Side-chain edits in a nanobody directed at a DUF3617 protein

The target was a DUF3617 domain-containing protein from Paracoccaceae, possibly a single domain of it, with the sequence: MRKARVPSTIFTSLALLAAPAATAQTWPEGCFTRQYEAAHLAGQPGQVVERVSLRLQRDGGATRFRLIARLAGQGHAGAAGFGGMVMSEQGECLDGQPCYVDCDGGGFTLTNATDESVDITTAYMRIARGDACDGTSEVSDLSEGPGRSTTYRLFRSRDVLCGR

The starting nanobody had the sequence: QVQLQESGGGLVQAGGSLRLSCAASGNIDSNYAMGWYRQAPGKEREFVAGIIGGFTDYADSVKGRFTISRDNAKNTVYLQMNSLKPEDTAVYYCAAEEFLSDEAYWGQGTQVTVSS

Folding the sequences together gives this model.
Amino acid sequence: MRKARVPSTIFTSLALLAAPAATAQTWPEGCFTRQYEAAHLAGQPGQVVERVSLRLQRDGGATRFRLIARLAGQGHAGAAGFGGMVMSEQGECLDGQPCYVDCDGGGFTLTNATDESVDITTAYMRIARGDACDGTSEVSDLSEGPGRSTTYRLFRSRDVLCGR
Amino acid sequence: QVQLQESGGGLVQAGGSLRLSCAASGNIDSNYAMGWYRQAPGKEREFVAGIIGGFTDYADSVKGRFTISRDNAKNTVYLQMNSLKPEDTAVYYCAAEEFLSDEAYWGQGTQVTVSS
Repeated sequence: MRKARVPSTIFTSLALLAAPAATAQTWPEGCFTRQYEAAHLAGQPGQVVERVSLRLQRDGGATRFRLIARLAGQGHAGAAGFGGMVMSEQGECLDGQPCYVDCDGGGFTLTNATDESVDITTAYMRIARGDACDGTSEVSDLSEGPGRSTTYRLFRSRDVLCGR
Repeated sequence: QVQLQESGGGLVQAGGSLRLSCAASGNIDSNYAMGWYRQAPGKEREFVAGIIGGFTDYADSVKGRFTISRDNAKNTVYLQMNSLKPEDTAVYYCAAEEFLSDEAYWGQGTQVTVSS
């Protein structure tokens, strides 16, 4: 047996080759934002993000991201007393791979993109009130909890909303 | 309601330095985007520098010369202005905006005059 029979150094078959890498998306450039309405948050009591901006900037063969979030007063953010706080992080996205937060802060993946929106998905991404690389800043998690795969749909917005 | 008060303006010779301060009343710590804007006579108000979260942004005309910083304990934002030029002459305004909000609070401004 040819490929599937090679003594499995792969195998996996193949199933692992199944398409996914061939469908990896490139990261779009731009500013993407979302402000969740009070009614939405009330209907999603585990949601910890009230407002978010994501700036994606191409830098050579990689993309740099800058994410800023205002936390909602609910879910784990409410329990920690972080409602209304603005927290942020930055990092890199390589083509065909997730975005990773600097200093081992987890990250997020691009799970859908159109001209007007992106879906970003995370099971853990550190966000912080300052530089978290030295361990001295208050930190939170962009996901709704440990291992909770969480998706945010953000909409293309004017660049100024993500920074100048 | 948020109130902002700028201070530290004045007359300085070209090449000199000034430090502007913006003291905020109310609960306006790291949860607000803070910024400096300026308006020269006969011109539109323009962005100078901004700070939100751990990020700072600058207009191209001031990059490398101006530094924005924030002291949350004092509820104050600063603009350190170095290598000043006559073109920097303007009234400087502090602004505060809730993140992704359309509303901004403005100070009354402080005059900076840079002589040749």

The modelled site lay largely on target strands, where I68 and V86 offered hydrophobic surface among the arginines R51, R66 and R70. From the binder's CDR3, F99 lay against target R51, V52, S53, I68, A69, R70 and V86, with L100 beside it and E98 forming a salt bridge to target R51. CDR2 covered the region around target R66 and S88, while CDR1 reached target G84 to V86 and R129.

Residues are numbered sequentially along each chain, without an antibody numbering scheme. All structures and binding outcomes were computed, not measured. Each trial edited the best binder so far, called the parent, and was compared with it.

In trial 1, carrying N31I, the binder was predicted to bind far worse than the parent. In CDR1, N31 had hydrogen-bonded to the backbone of target G84 and V86 and rested against M85, whereas isoleucine found no stable contact. The pose shifted, and hydrogen bonds to target R129 and S88 were lost, suggesting that this position suited a polar side chain.

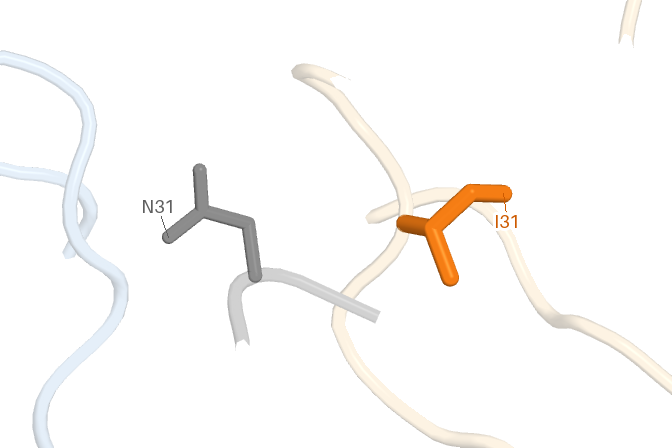
N31I, with the old binder laid onto the new pose and no target residue near enough to draw; close-ups show old side chains in gray, new ones in orange and target residues in blue. Throughout, dashed lines are the polar contacts of just the one model drawn; only those that persist from model to model count as bonds in the text.

Given N31S in trial 2, the model expected improved binding. Serine exchanged the asparagine's contacts for a hydrogen bond to target R70, although binder I52 lost touch with target I68. A smaller group that remained polar may have fitted more easily here. This design became the parent.

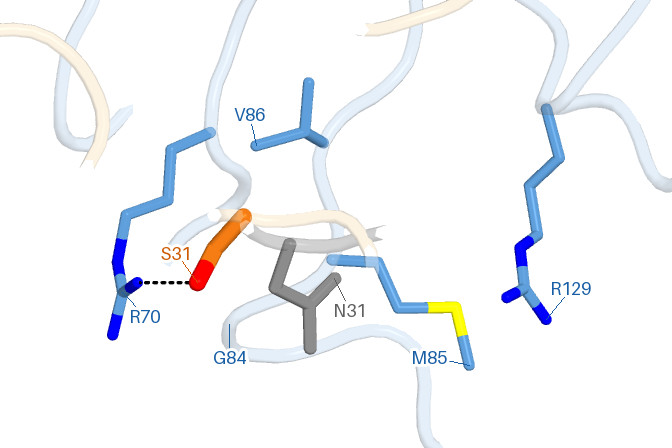
N31S beside target R70, G84, M85, V86 and R129.

For S31N+F55Y+L100M in trial 3, the computed verdict was strongly unfavorable. Asparagine kept the bond to target R70. In CDR2, tyrosine hydrogen-bonded to target R66 and S88 but no longer touched I68 or E89, while methionine lost the backbone hydrogen bond from L100 to target Q35. Salt bridges to target R66 and R70 also disappeared. The loss could not be assigned to any single edit.

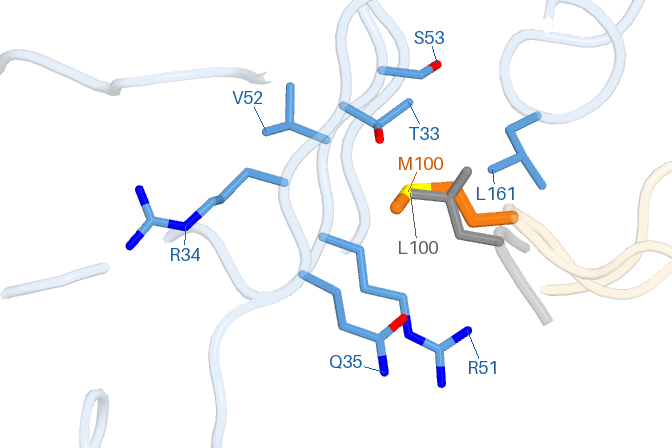
L100M among target T33, R34, Q35, R51 and V52.

The predicted change in binding for G54Y, in trial 4, was a decrease. The backbone of this CDR2 glycine had hydrogen-bonded to target S88. Tyrosine gave up that bond, instead touching target S88, G130 and D131 and bonding to E89. The added contacts apparently did not make up for glycine's small size or backbone freedom.

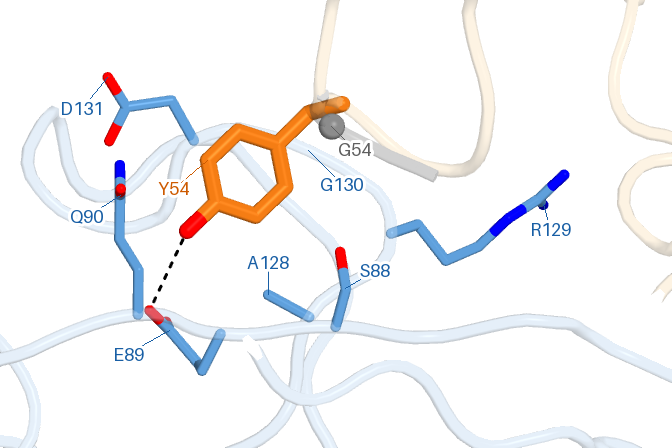
G54Y near target S88, E89, G130 and D131.

With F99E, the binder of trial 5 was modelled as binding far worse than the parent. No reliable pose emerged, so there were no new contacts to inspect. Although target R51 and R70 offered positive charge nearby, a carboxylate was probably a poor substitute for a ring covering V52, I68, A69 and V86.

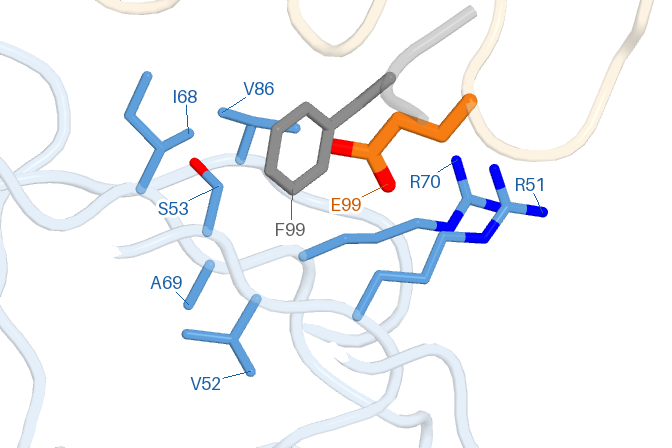
F99E, laid onto the parent's pose, with target R51, V52, I68, A69, R70 and V86.

Trial 6 introduced F55K, for which the model expected diminished binding. Lysine still reached target R66, E89 and Q90 and hydrogen-bonded to S88, but lacked the phenylalanine's contact with I68. Binder F99 also lost contact with target V86. Reduced hydrophobic cover, and perhaps a positive charge beside R66, could explain the decline.

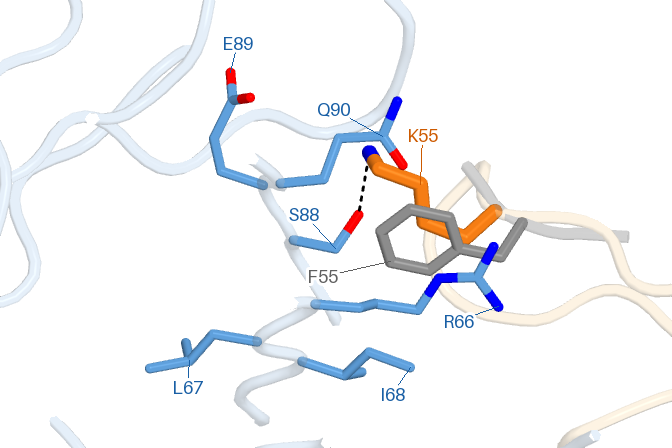
F55K with target R66, I68, S88, E89 and Q90.

The computed verdict on G54D, in trial 7, was very unfavorable. The complex could not be placed with confidence, leaving no contacts to explain the result. Since both an aromatic and an acidic replacement had fared badly, the backbone bordering target S88 plausibly depended on glycine here.

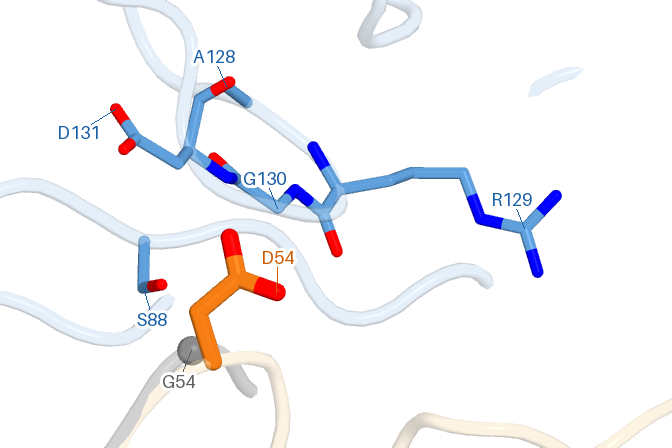
G54D, laid onto the parent's pose, near target S88, R129, G130 and D131.

For G53S+E97Q+D102E in trial 8, the predicted change was an increase in binding. Binder G53 had only grazed target V86 and S88, whereas serine hydrogen-bonded to S88 through both backbone and side chain. The backbone bond from binder G54 was lost, as was the contact of F99 with target V86. CDR3 positions 97 and 102 had no consistent target contact before or after. Serine was thus the most visible explanation, but it was not tested alone, and removing a charge at position 97 may also have mattered. All three edits passed into the new parent.

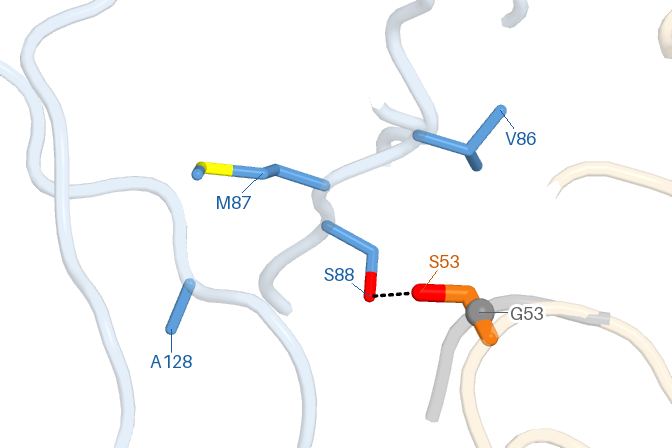
G53S beside target V86, M87, S88 and A128.

Carrying S31D+F55Y+L100M, the binder of trial 9 was predicted to bind much worse than this parent. Binder S31 had by then settled against target V86, and aspartate kept that contact while adding a salt bridge to R129. Tyrosine again bonded to target R66 but left I68, and methionine again lost the bond to target Q35. The pose shifted, and binder D57 withdrew from target G163 and R164. The recurrence cast suspicion on F55Y+L100M without separating the two.

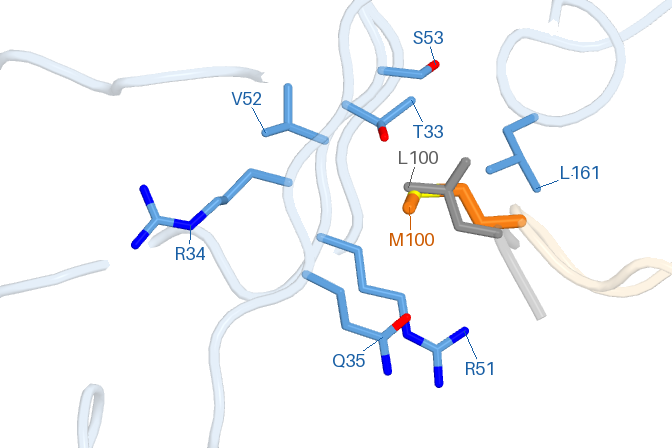
L100M with target T33, Q35, R51 and V52.

Given F55T in trial 10, the model expected greatly diminished binding. Threonine touched target R66 and hydrogen-bonded to S88 but did not reach I68 or Q90. Binder S53 lost its side-chain bond to target S88 and engaged V86 and G130 instead. As with lysine, a new polar bond seemed insufficient to replace the ring's broad packing.

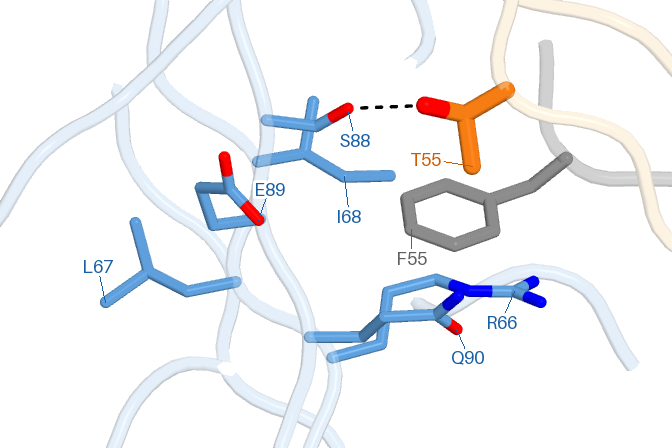
F55T with target R66, I68, S88 and Q90.

In trial 11, the modelled verdict on S53G+F55R+L100F was sharply unfavorable. No dependable pose was obtained. The edits removed the hydroxyl that bonded to target S88, put a positive charge where F55 had met target R66, and enlarged the residue facing target T33 and Q35. Any of these might have contributed.

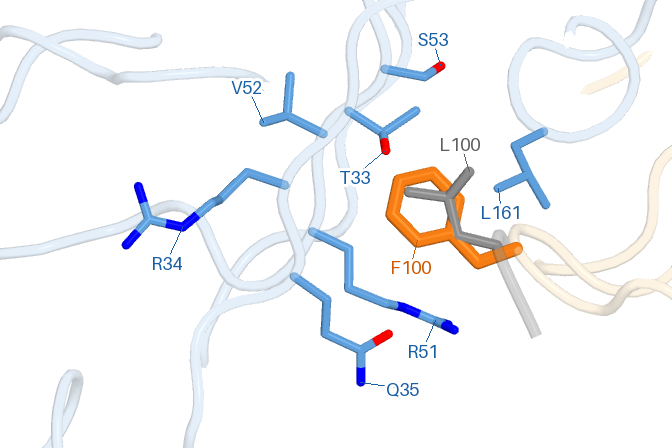
L100F with target T33, R34, Q35, R51 and V52.

The predicted change for I52R+F99A+L100F, in trial 12, was a large decrease. Arginine retained the isoleucine's contact with target I68, while alanine touched only target V86. In a shifted pose, F100 left target T33 and Q35 and occupied the surface vacated by F99, and binder E102 formed a salt bridge with target R158. The move suggested that this surface attracted a phenyl ring, though filling it did not rescue the design.

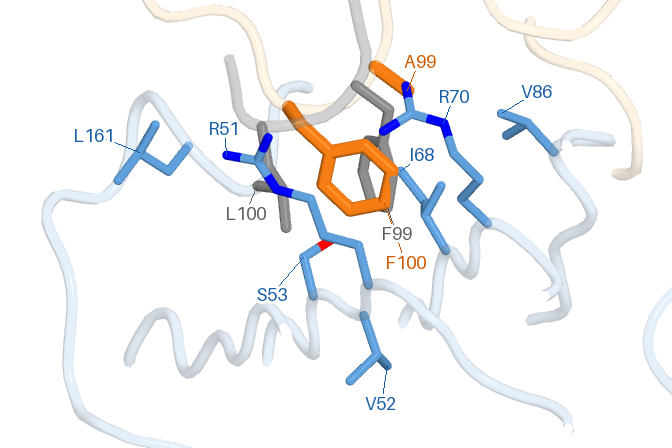
L100F and F99A with target R51, V52, I68, R70 and V86.

With F99Y in trial 13, the binder was computed to bind worse than the parent. Tyrosine kept the backbone bond to target R51 and added hydrogen bonds to target S53 and the backbone of I68. It gained contact with target V86 but no longer packed against V52, S53 or R70. Accommodating the hydroxyl may have drawn the ring out of its better position.

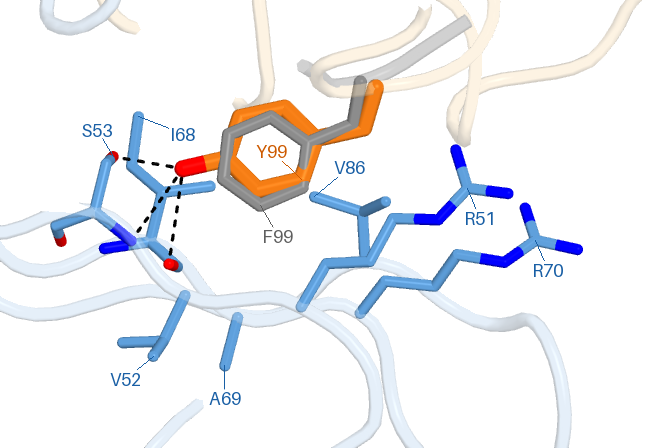
F99Y among target R51, V52, S53, I68, A69 and R70.

For I52V+S53G+F99W in trial 14, the model expected severely diminished binding. Valine still met target I68, and glycine kept only the backbone bond to target S88. Tryptophan covered the same residues as phenylalanine and bonded to target S53, but lost the backbone bond to R51. The pose shifted, and links to target R55, V86 and R129 disappeared. The larger ring may have been responsible, but the accompanying edits left this uncertain.

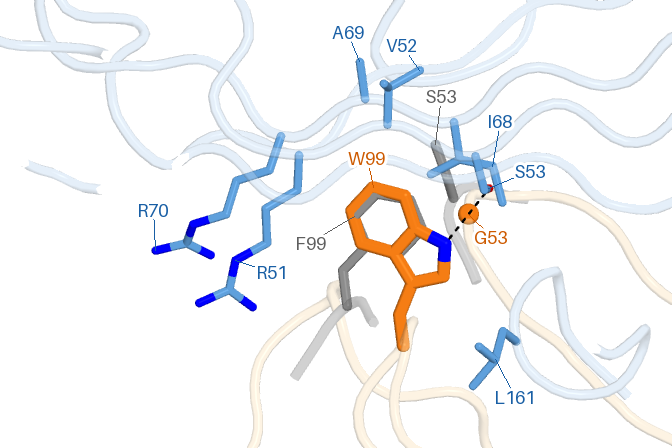
F99W and S53G, with target R51, V52, S53, I68, A69 and R70.

The computed verdict on S53M, in trial 15, was unfavorable. Methionine spread over target I68, V86, M87, S88 and R129, but both of serine's hydrogen bonds to S88 were lost, as was the bond from binder S30 to target R129. Compact hydrogen bonding appeared more useful here than wider packing.

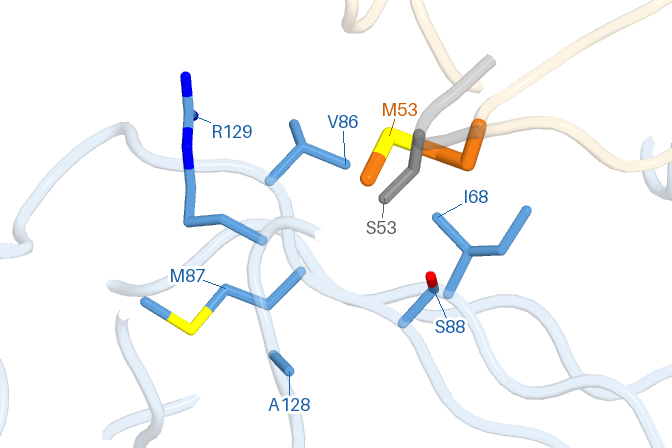
S53M with target I68, V86, M87, S88 and R129.

The best design overall came from trial 8 and carried N31S+G53S+E97Q+D102E. It had a confidently modelled interface and was predicted to bind better than the starting nanobody. Its sequence was: QVQLQESGGGLVQAGGSLRLSCAASGNIDSSYAMGWYRQAPGKEREFVAGIISGFTDYADSVKGRFTISRDNAKNTVYLQMNSLKPEDTAVYYCAAQEFLSEEAYWGQGTQVTVSS

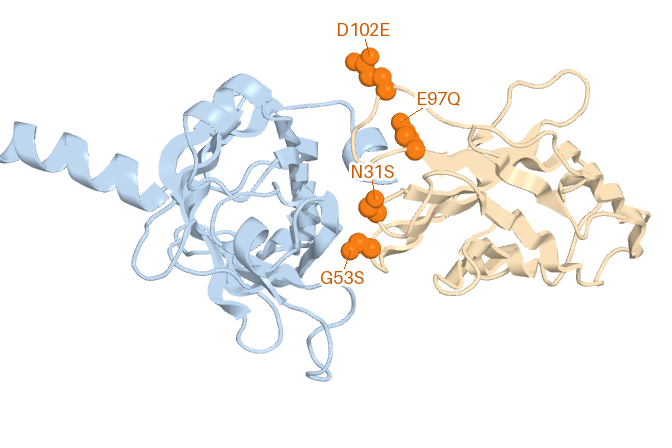
The final complex, with the target in pale blue, the binder in pale orange and the side chains that differ from the start as orange spheres.

Taken together, the predictions favored two phenylalanines flanking target I68: binder F99 on the surface spanning target R51, V52, A69 and R70, and binder F55 against target R66, S88 and Q90. Binder L100 extended the interface to target T33 and Q35, although it was never varied alone. Around this core, the models preferred small residues, with serine at binder positions 31 and 53 and glycine at 54, facing target V86 and S88. Binder D57 and E98, neither of which was edited, supplied acidic partners for target R55, R66 and R51. The predictions argued against charged or hydroxyl-bearing replacements for either ring, and against bulky side chains at binder positions 31, 53 and 54, even where these offered additional contacts.